A minibinder for the Boudabousia marimammalium HTH LytTR-type domain-containing protein

The starting design is a 92-residue minibinder that lays a short strand and its second helix against an HTH LytTR-type domain-containing protein from Boudabousia marimammalium. All structures and binding outcomes here are computed, not measured.

Target sequence: MKTMKFSLEIRSDIGEPEVVVIAPEWSTELDSLRSYVLDLDEGGTQVESMRLVGIDGGNATLIKPSQIMRIRTQDRNIYADTRQGSWRLKQRLRELEETLPAEDFIRINQGEIVNLSFVSRMDLSLSGTIALTLLDGTKCFVSRRSLKRFKSALKL

Starting design: GSDSSDGSSQLIPRDITAEEAIAQLQKLLEFAEANADSDEEFEDAFIFLFLLQRVLEQRFKKQKDPEVERMFKEFGRELKRAYREFKRRRRQ

Binder Ser8, Gln10 and Ile12 form backbone hydrogen bonds with the target strand running from Ser120 to Leu124. On the binder's second helix, Ile47, Phe48, Phe50, Leu51, Leu52 and Val55 cover a largely hydrophobic target surface that includes Leu116, Met122, Leu124, Ile130, Phe150 and Leu154. Polar contacts lie at either end, with target Arg144 and Lys151 on one side and Glu103 and Asp104 on the other. Each design is made from and compared with the baseline, the best design so far. All changes are in the binder.

With p.Phe48Ala/p.Gln58Lys, computed binding goes down sharply. In the baseline, Phe48 rests on target Met122, Asp123, Leu124 and Ile130, while Gln58 hydrogen-bonds to target Asp104 and the Glu103 backbone. The variant cannot be placed reliably on the target. Removing the aromatic ring plausibly leaves a hydrophobic gap, though the lysine may also contribute.

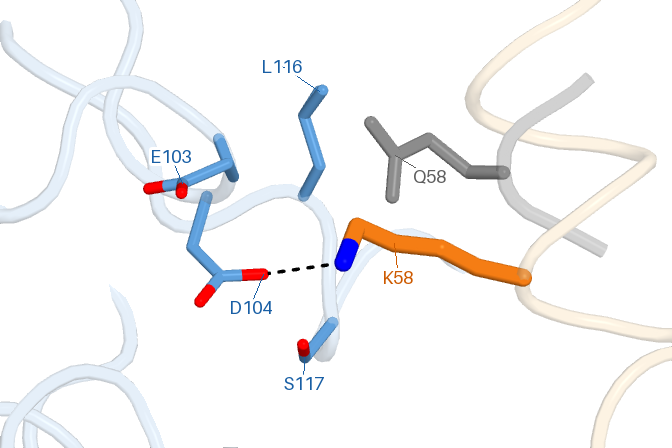
Position 58 in p.Gln58Lys beside target Glu103, Asp104, Leu116 and Ser117, with the old side chain gray, the new one orange and target residues blue. Only one of the repeated predictions is pictured each time, with dashes for its possible hydrogen bonds; the description keeps to bonds found in a majority of the models.

The p.Ser9Asp/p.Leu79Glu design scores far below the baseline. Ser9 hydrogen-bonds to target Arg121 and Asp123, whereas Leu79, in the binder's third helix, has no stable target contact. No dependable binding pose emerges for the variant. Aspartate could be repelled by target Asp123, or glutamate could unsettle the binder's own packing.

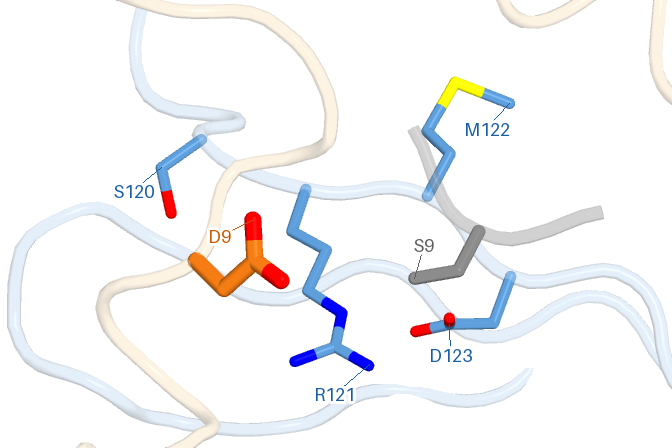
The p.Ser9Asp change laid onto the baseline pose, with target Ser120, Arg121, Met122 and Asp123.

Combining p.Ser4Met/p.Phe48Met gives what is expected to be a much weaker binder. Ser4 sits in a loop with no lasting hold on the target, making Phe48 the likelier cause, although the variant's position is too uncertain to inspect. Methionine is hydrophobic but flexible, and may not replace a flat ring against target Met122, Leu124 and Ile130.

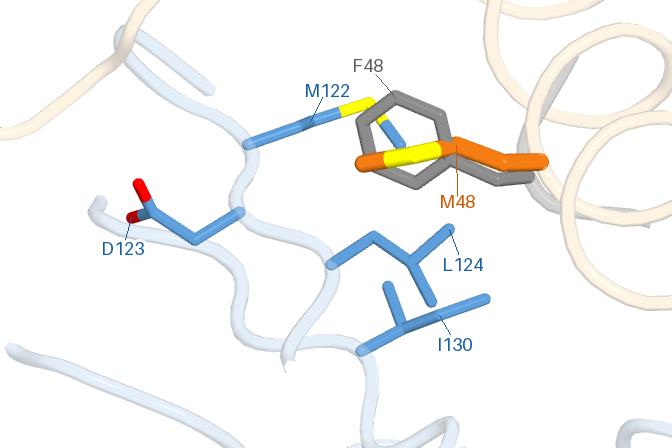
The p.Phe48Met change superimposed on the baseline pose, with target Met122, Asp123, Leu124 and Ile130.

The p.Leu11Asp/p.Ala45Leu design outperforms the baseline in silico. On the binder strand, Leu11 merely lies against target Arg121, while Asp11 forms a salt bridge with it. On the helix, Ala45 only grazes target Leu124, and the longer Leu45 packs against it. Each new side chain suits its neighbor, one by charge and one by hydrophobicity, so either could explain the gain. Both are carried forward in the new baseline.

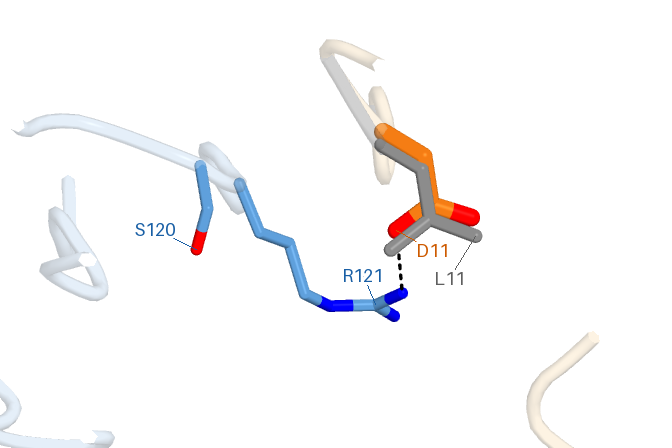
The p.Leu11Asp change with target Ser120 and Arg121.

For p.Gln58His/p.Lys64Gln, computed binding is essentially unchanged. His58 keeps the hydrogen bond to target Asp104, trades the one to the Glu103 backbone for one to Ser117, and packs against Leu116 and Ser117. In a binder loop, Lys64 has no regular target partner and Gln64 just brushes target Gly44. This looks like an even exchange of polar contacts, and the baseline stays.

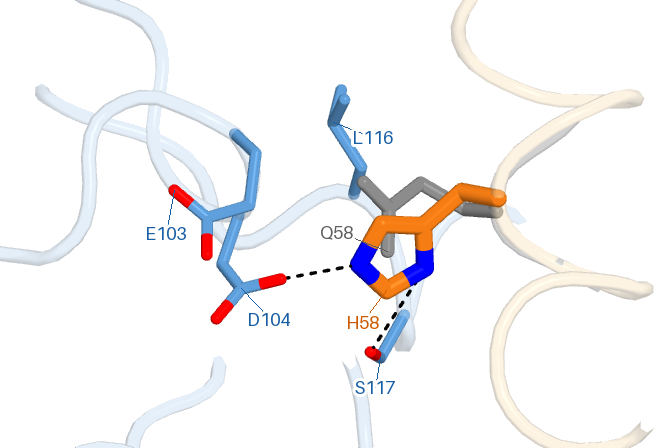
The p.Gln58His change among target Glu103, Asp104, Leu116 and Ser117.

On its own, p.Arg14His scores level with the baseline. Arg14, in the loop after the binder strand, lies near the equally positive target Arg83. Histidine removes that pairing but finds no consistent contact of its own. The repulsion apparently costs little, and the change is not kept.

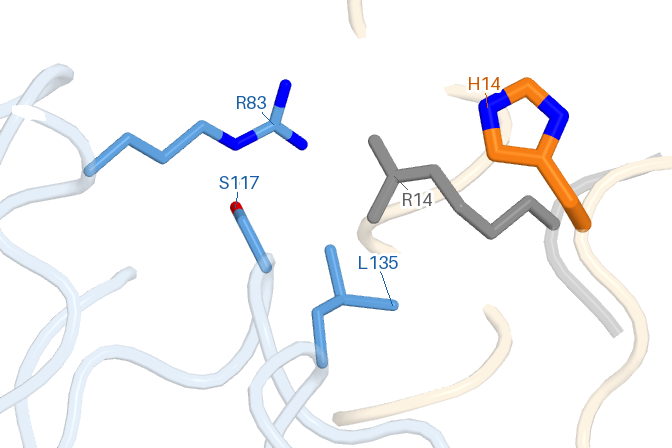
The p.Arg14His change near target Arg83, Ser117 and Leu135.

The p.Glu43Asp/p.Arg54Lys design is expected to bind about as well as the baseline. The shorter Asp43 loses glutamate's salt bridge to target Lys151 and touches Leu147 instead. Lys54 gives up arginine's hydrogen bond to the target Ala102 backbone and its contact with Leu116, settling against Ile106. Both changes preserve charge, and neither lost bond seems essential. The baseline is retained.

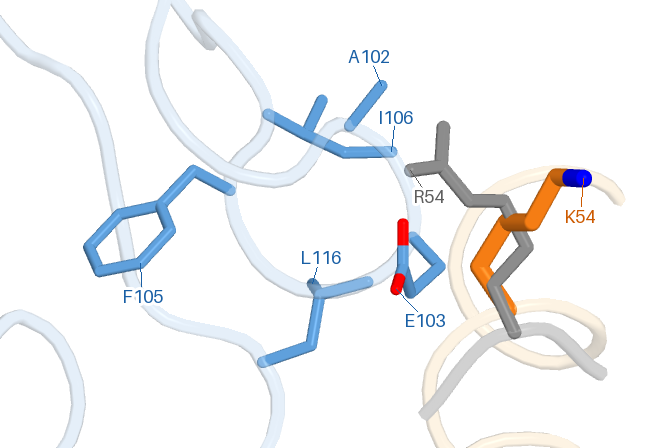
The p.Arg54Lys change with target Ala102, Glu103, Phe105, Ile106 and Leu116.

Computed binding holds steady with p.Arg14Ser/p.Phe46Leu. Like histidine, Ser14 ends the like-charge pairing with target Arg83 without gaining a partner. Phe46 only skims target Leu154, and Leu46 makes no persistent contact. Both positions appear peripheral, and neither change is adopted.

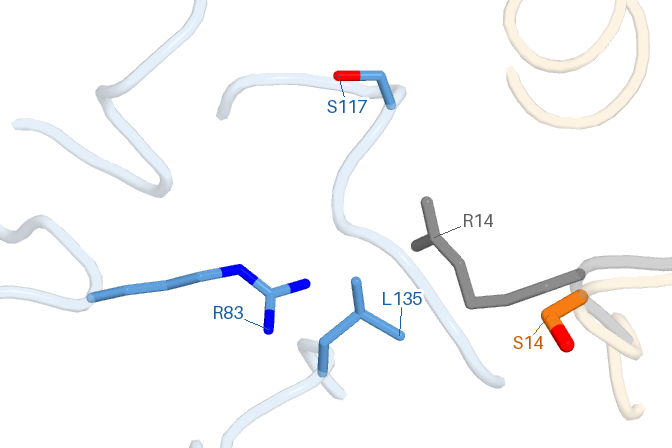
The p.Arg14Ser change near target Arg83, Ser117 and Leu135.

With p.Gln10Arg/p.Lys80Tyr, the binder underperforms badly in silico. Arg10 keeps the backbone hydrogen bonding to target Met122, and Tyr80 lies against target Leu156 just as Lys80 does. Elsewhere, binder Phe50 shifts from target Phe150 and Ala153 toward Leu156, and binder Glu43 stops packing on Lys151. The helix may be seated less well, but the contacts do not clearly explain so large a drop.

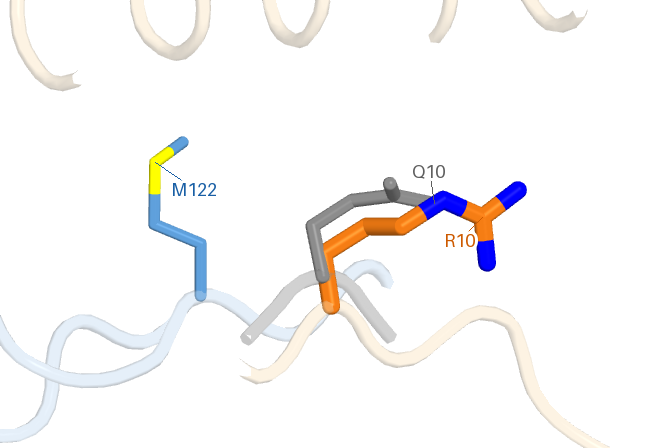
The p.Gln10Arg change with target Met122.

The p.Asp6Gly/p.Gln58Ser design scores above the baseline. Asp6, in a loop before the binder strand, packs on target Leu126, which Gly6 hardly reaches. Gln58 extends toward target Glu103 and Asp104, whereas Ser58 sits against Leu116 and Ser117 and hydrogen-bonds to their backbone. A short hydroxyl side chain may let the helix nestle closer here, though removing a charge beside Leu126 could also help. The pair becomes part of the baseline.

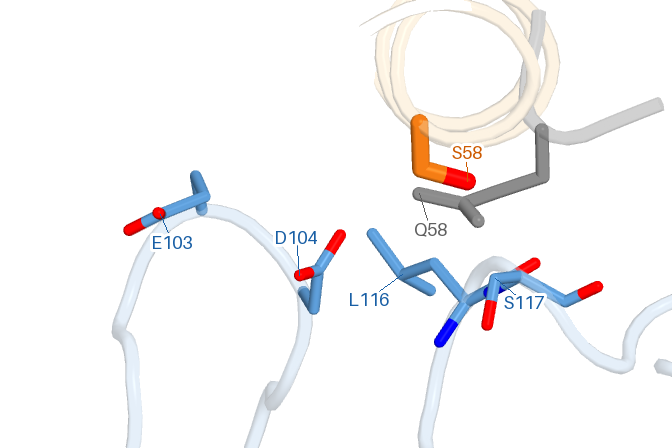
The p.Gln58Ser change among target Glu103, Asp104, Leu116 and Ser117.

After p.Leu51Glu/p.Leu52Tyr, computed binding goes down steeply. Both leucines pack on target Met122, and Leu51 also meets Phe150. The model finds no convincing arrangement for the variant. Burying a carboxylate on this hydrophobic surface is probably costly, and tyrosine may crowd Met122.

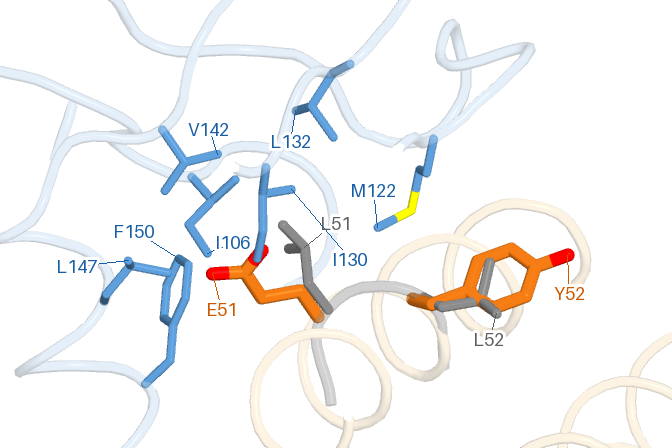
The p.Leu51Glu/p.Leu52Tyr changes laid onto the baseline pose, with target Ile106, Met122, Ile130, Leu132, Val142, Leu147 and Phe150.

The p.Ile12Asn/p.Leu51Tyr design is expected to be a far weaker binder. Ile12 packs on target Ser120 and pairs with its backbone, while Leu51 lies against target Met122 and Phe150. Again the binding pose is unresolved. Tyrosine may be too large and polar for the leucine's site, and asparagine may support the end of the strand poorly.

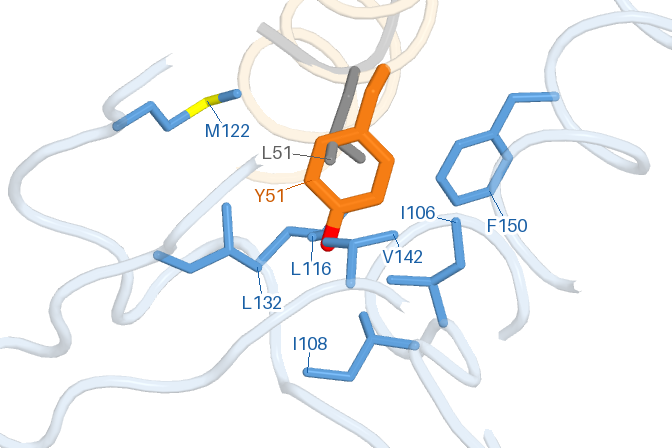
The p.Leu51Tyr change placed on the baseline pose, with target Ile106, Ile108, Leu116, Met122, Leu132, Val142 and Phe150.

In silico, p.Leu45Ala/p.Ile47Met performs on a par with the baseline. Returning position 45 to alanine loses most of the contact with target Leu124. Met47 keeps isoleucine's contacts with target Phe150 and Lys151 and adds Leu147, while binder Asp44 gains a salt bridge to target Arg144. Either Leu45 matters little or these gains offset its loss. The baseline stands.

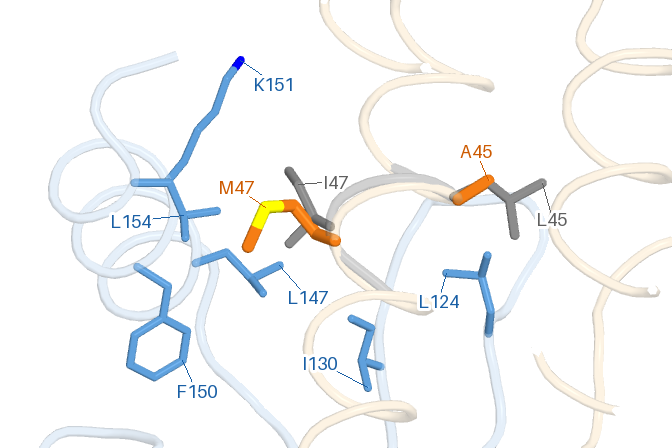
The p.Leu45Ala/p.Ile47Met changes with target Leu124, Ile130, Leu147, Phe150, Lys151 and Leu154.

With p.Ile47Ser alone, computed binding goes up. Ile47 packs on target Phe150 and Lys151. Ser47 leaves Phe150, touches Leu147 and hydrogen-bonds to Lys151, which neither an isoleucine nor a methionine side chain can do. Nearby, binder Phe50 gains target Leu156 and binder Leu51 gains Ile130. A small polar residue seems to suit the lysine while letting its hydrophobic neighbors settle in. Ser47 joins the baseline.

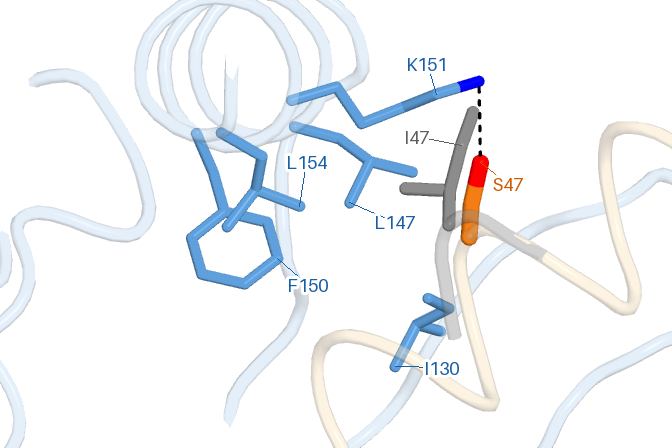
The p.Ile47Ser change with target Ile130, Leu147, Phe150, Lys151 and Leu154.

The single change p.Ile12Val scores far below the baseline. Valine is just one carbon smaller, yet it keeps neither the packing nor the backbone hydrogen bonding with target Ser120. Binder Ser9 also loses its hydrogen bond to target Arg121, and binder Leu45 and Ser47 lose target Leu124 and Leu147. These scattered losses suggest that Ile12 helps position both strand and helix, which would also fit the result for the asparagine design.

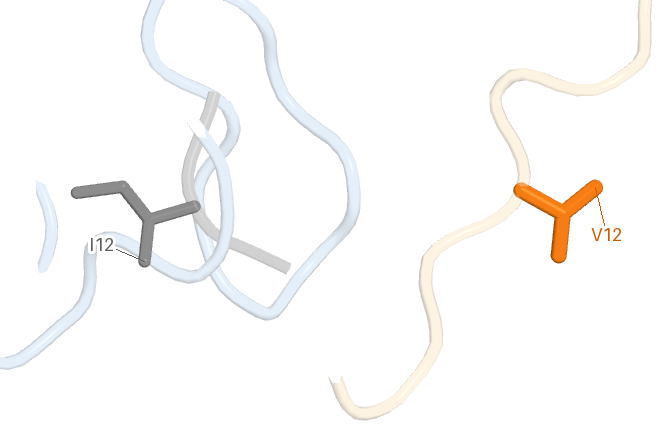
The p.Ile12Val change with the baseline binder laid onto the new pose, where no target residue is close enough to draw.

The p.Phe50Met/p.Arg59Tyr design underperforms by a wide margin in silico. Phe50 spans target Phe150, Leu154 and Leu156, and Arg59 hydrogen-bonds to the backbone of target Ser117 and Val119. The variant has no trustworthy placement. Methionine may cover less of the hydrophobic patch, and tyrosine is unlikely to reproduce arginine's hydrogen bonds, so either could be responsible.

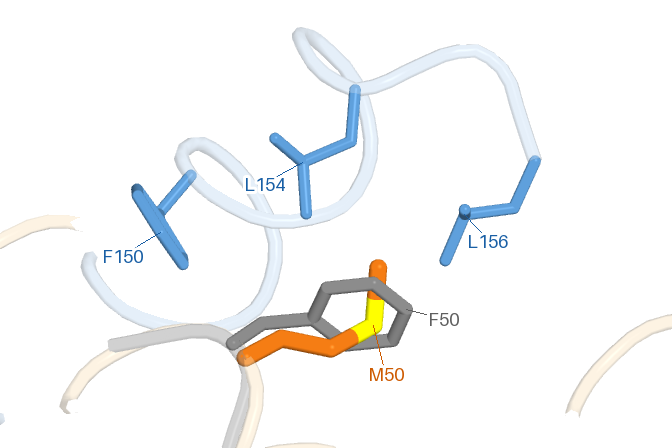
The p.Phe50Met change overlaid on the baseline pose, with target Phe150, Leu154 and Leu156.

The best design overall carries p.Asp6Gly/p.Leu11Asp/p.Ala45Leu/p.Ile47Ser/p.Gln58Ser. It is expected to be a much stronger binder than the starting design, and its interface is predicted with confidence.

Final design: GSDSSGGSSQDIPRDITAEEAIAQLQKLLEFAEANADSDEEFEDLFSFLFLLQRVLESRFKKQKDPEVERMFKEFGRELKRAYREFKRRRRQ

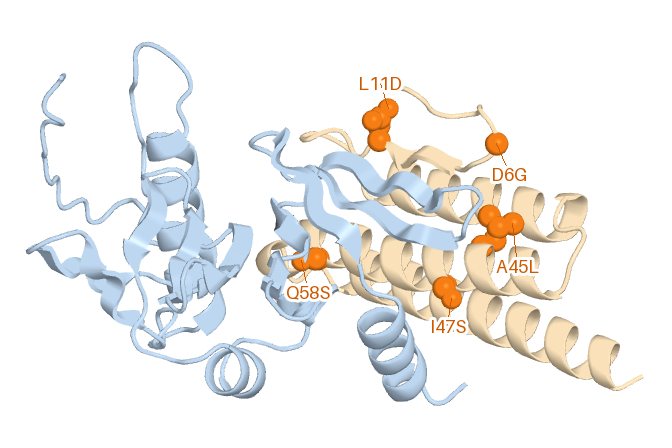
The final complex, with the target pale blue, the binder pale orange and side chains that differ from the start as orange spheres.

The predictions favor a binder that pairs its strand with target residues 120 to 124 and covers the adjoining hydrophobic surface with a helix. On and just after the strand, they favor Ser9 facing target Arg121 and Asp123, an acidic residue at 11 opposite Arg121, and isoleucine at 12, where even valine is predicted to be costly. On the helix, they favor phenylalanine at 48 and 50 and aliphatic residues at 51, 52 and 55, around target Met122, Ile130 and Phe150. At the rim they favor small hydroxyl side chains, at 47 beside target Lys151 and at 58 beside Ser117, with Arg59 bonding to the target backbone. Of the retained changes, only Ser47 is shown to help on its own.

The predictions argue against replacing the phenylalanines, putting charged or bulky polar residues at 51 and 52, or placing an acid at 9, though all of this evidence comes from paired changes, as does the unexplained drop with Arg10 and Tyr80. Binder positions 14, 43, 46, 54 and 64 appear tolerant of the substitutions tried.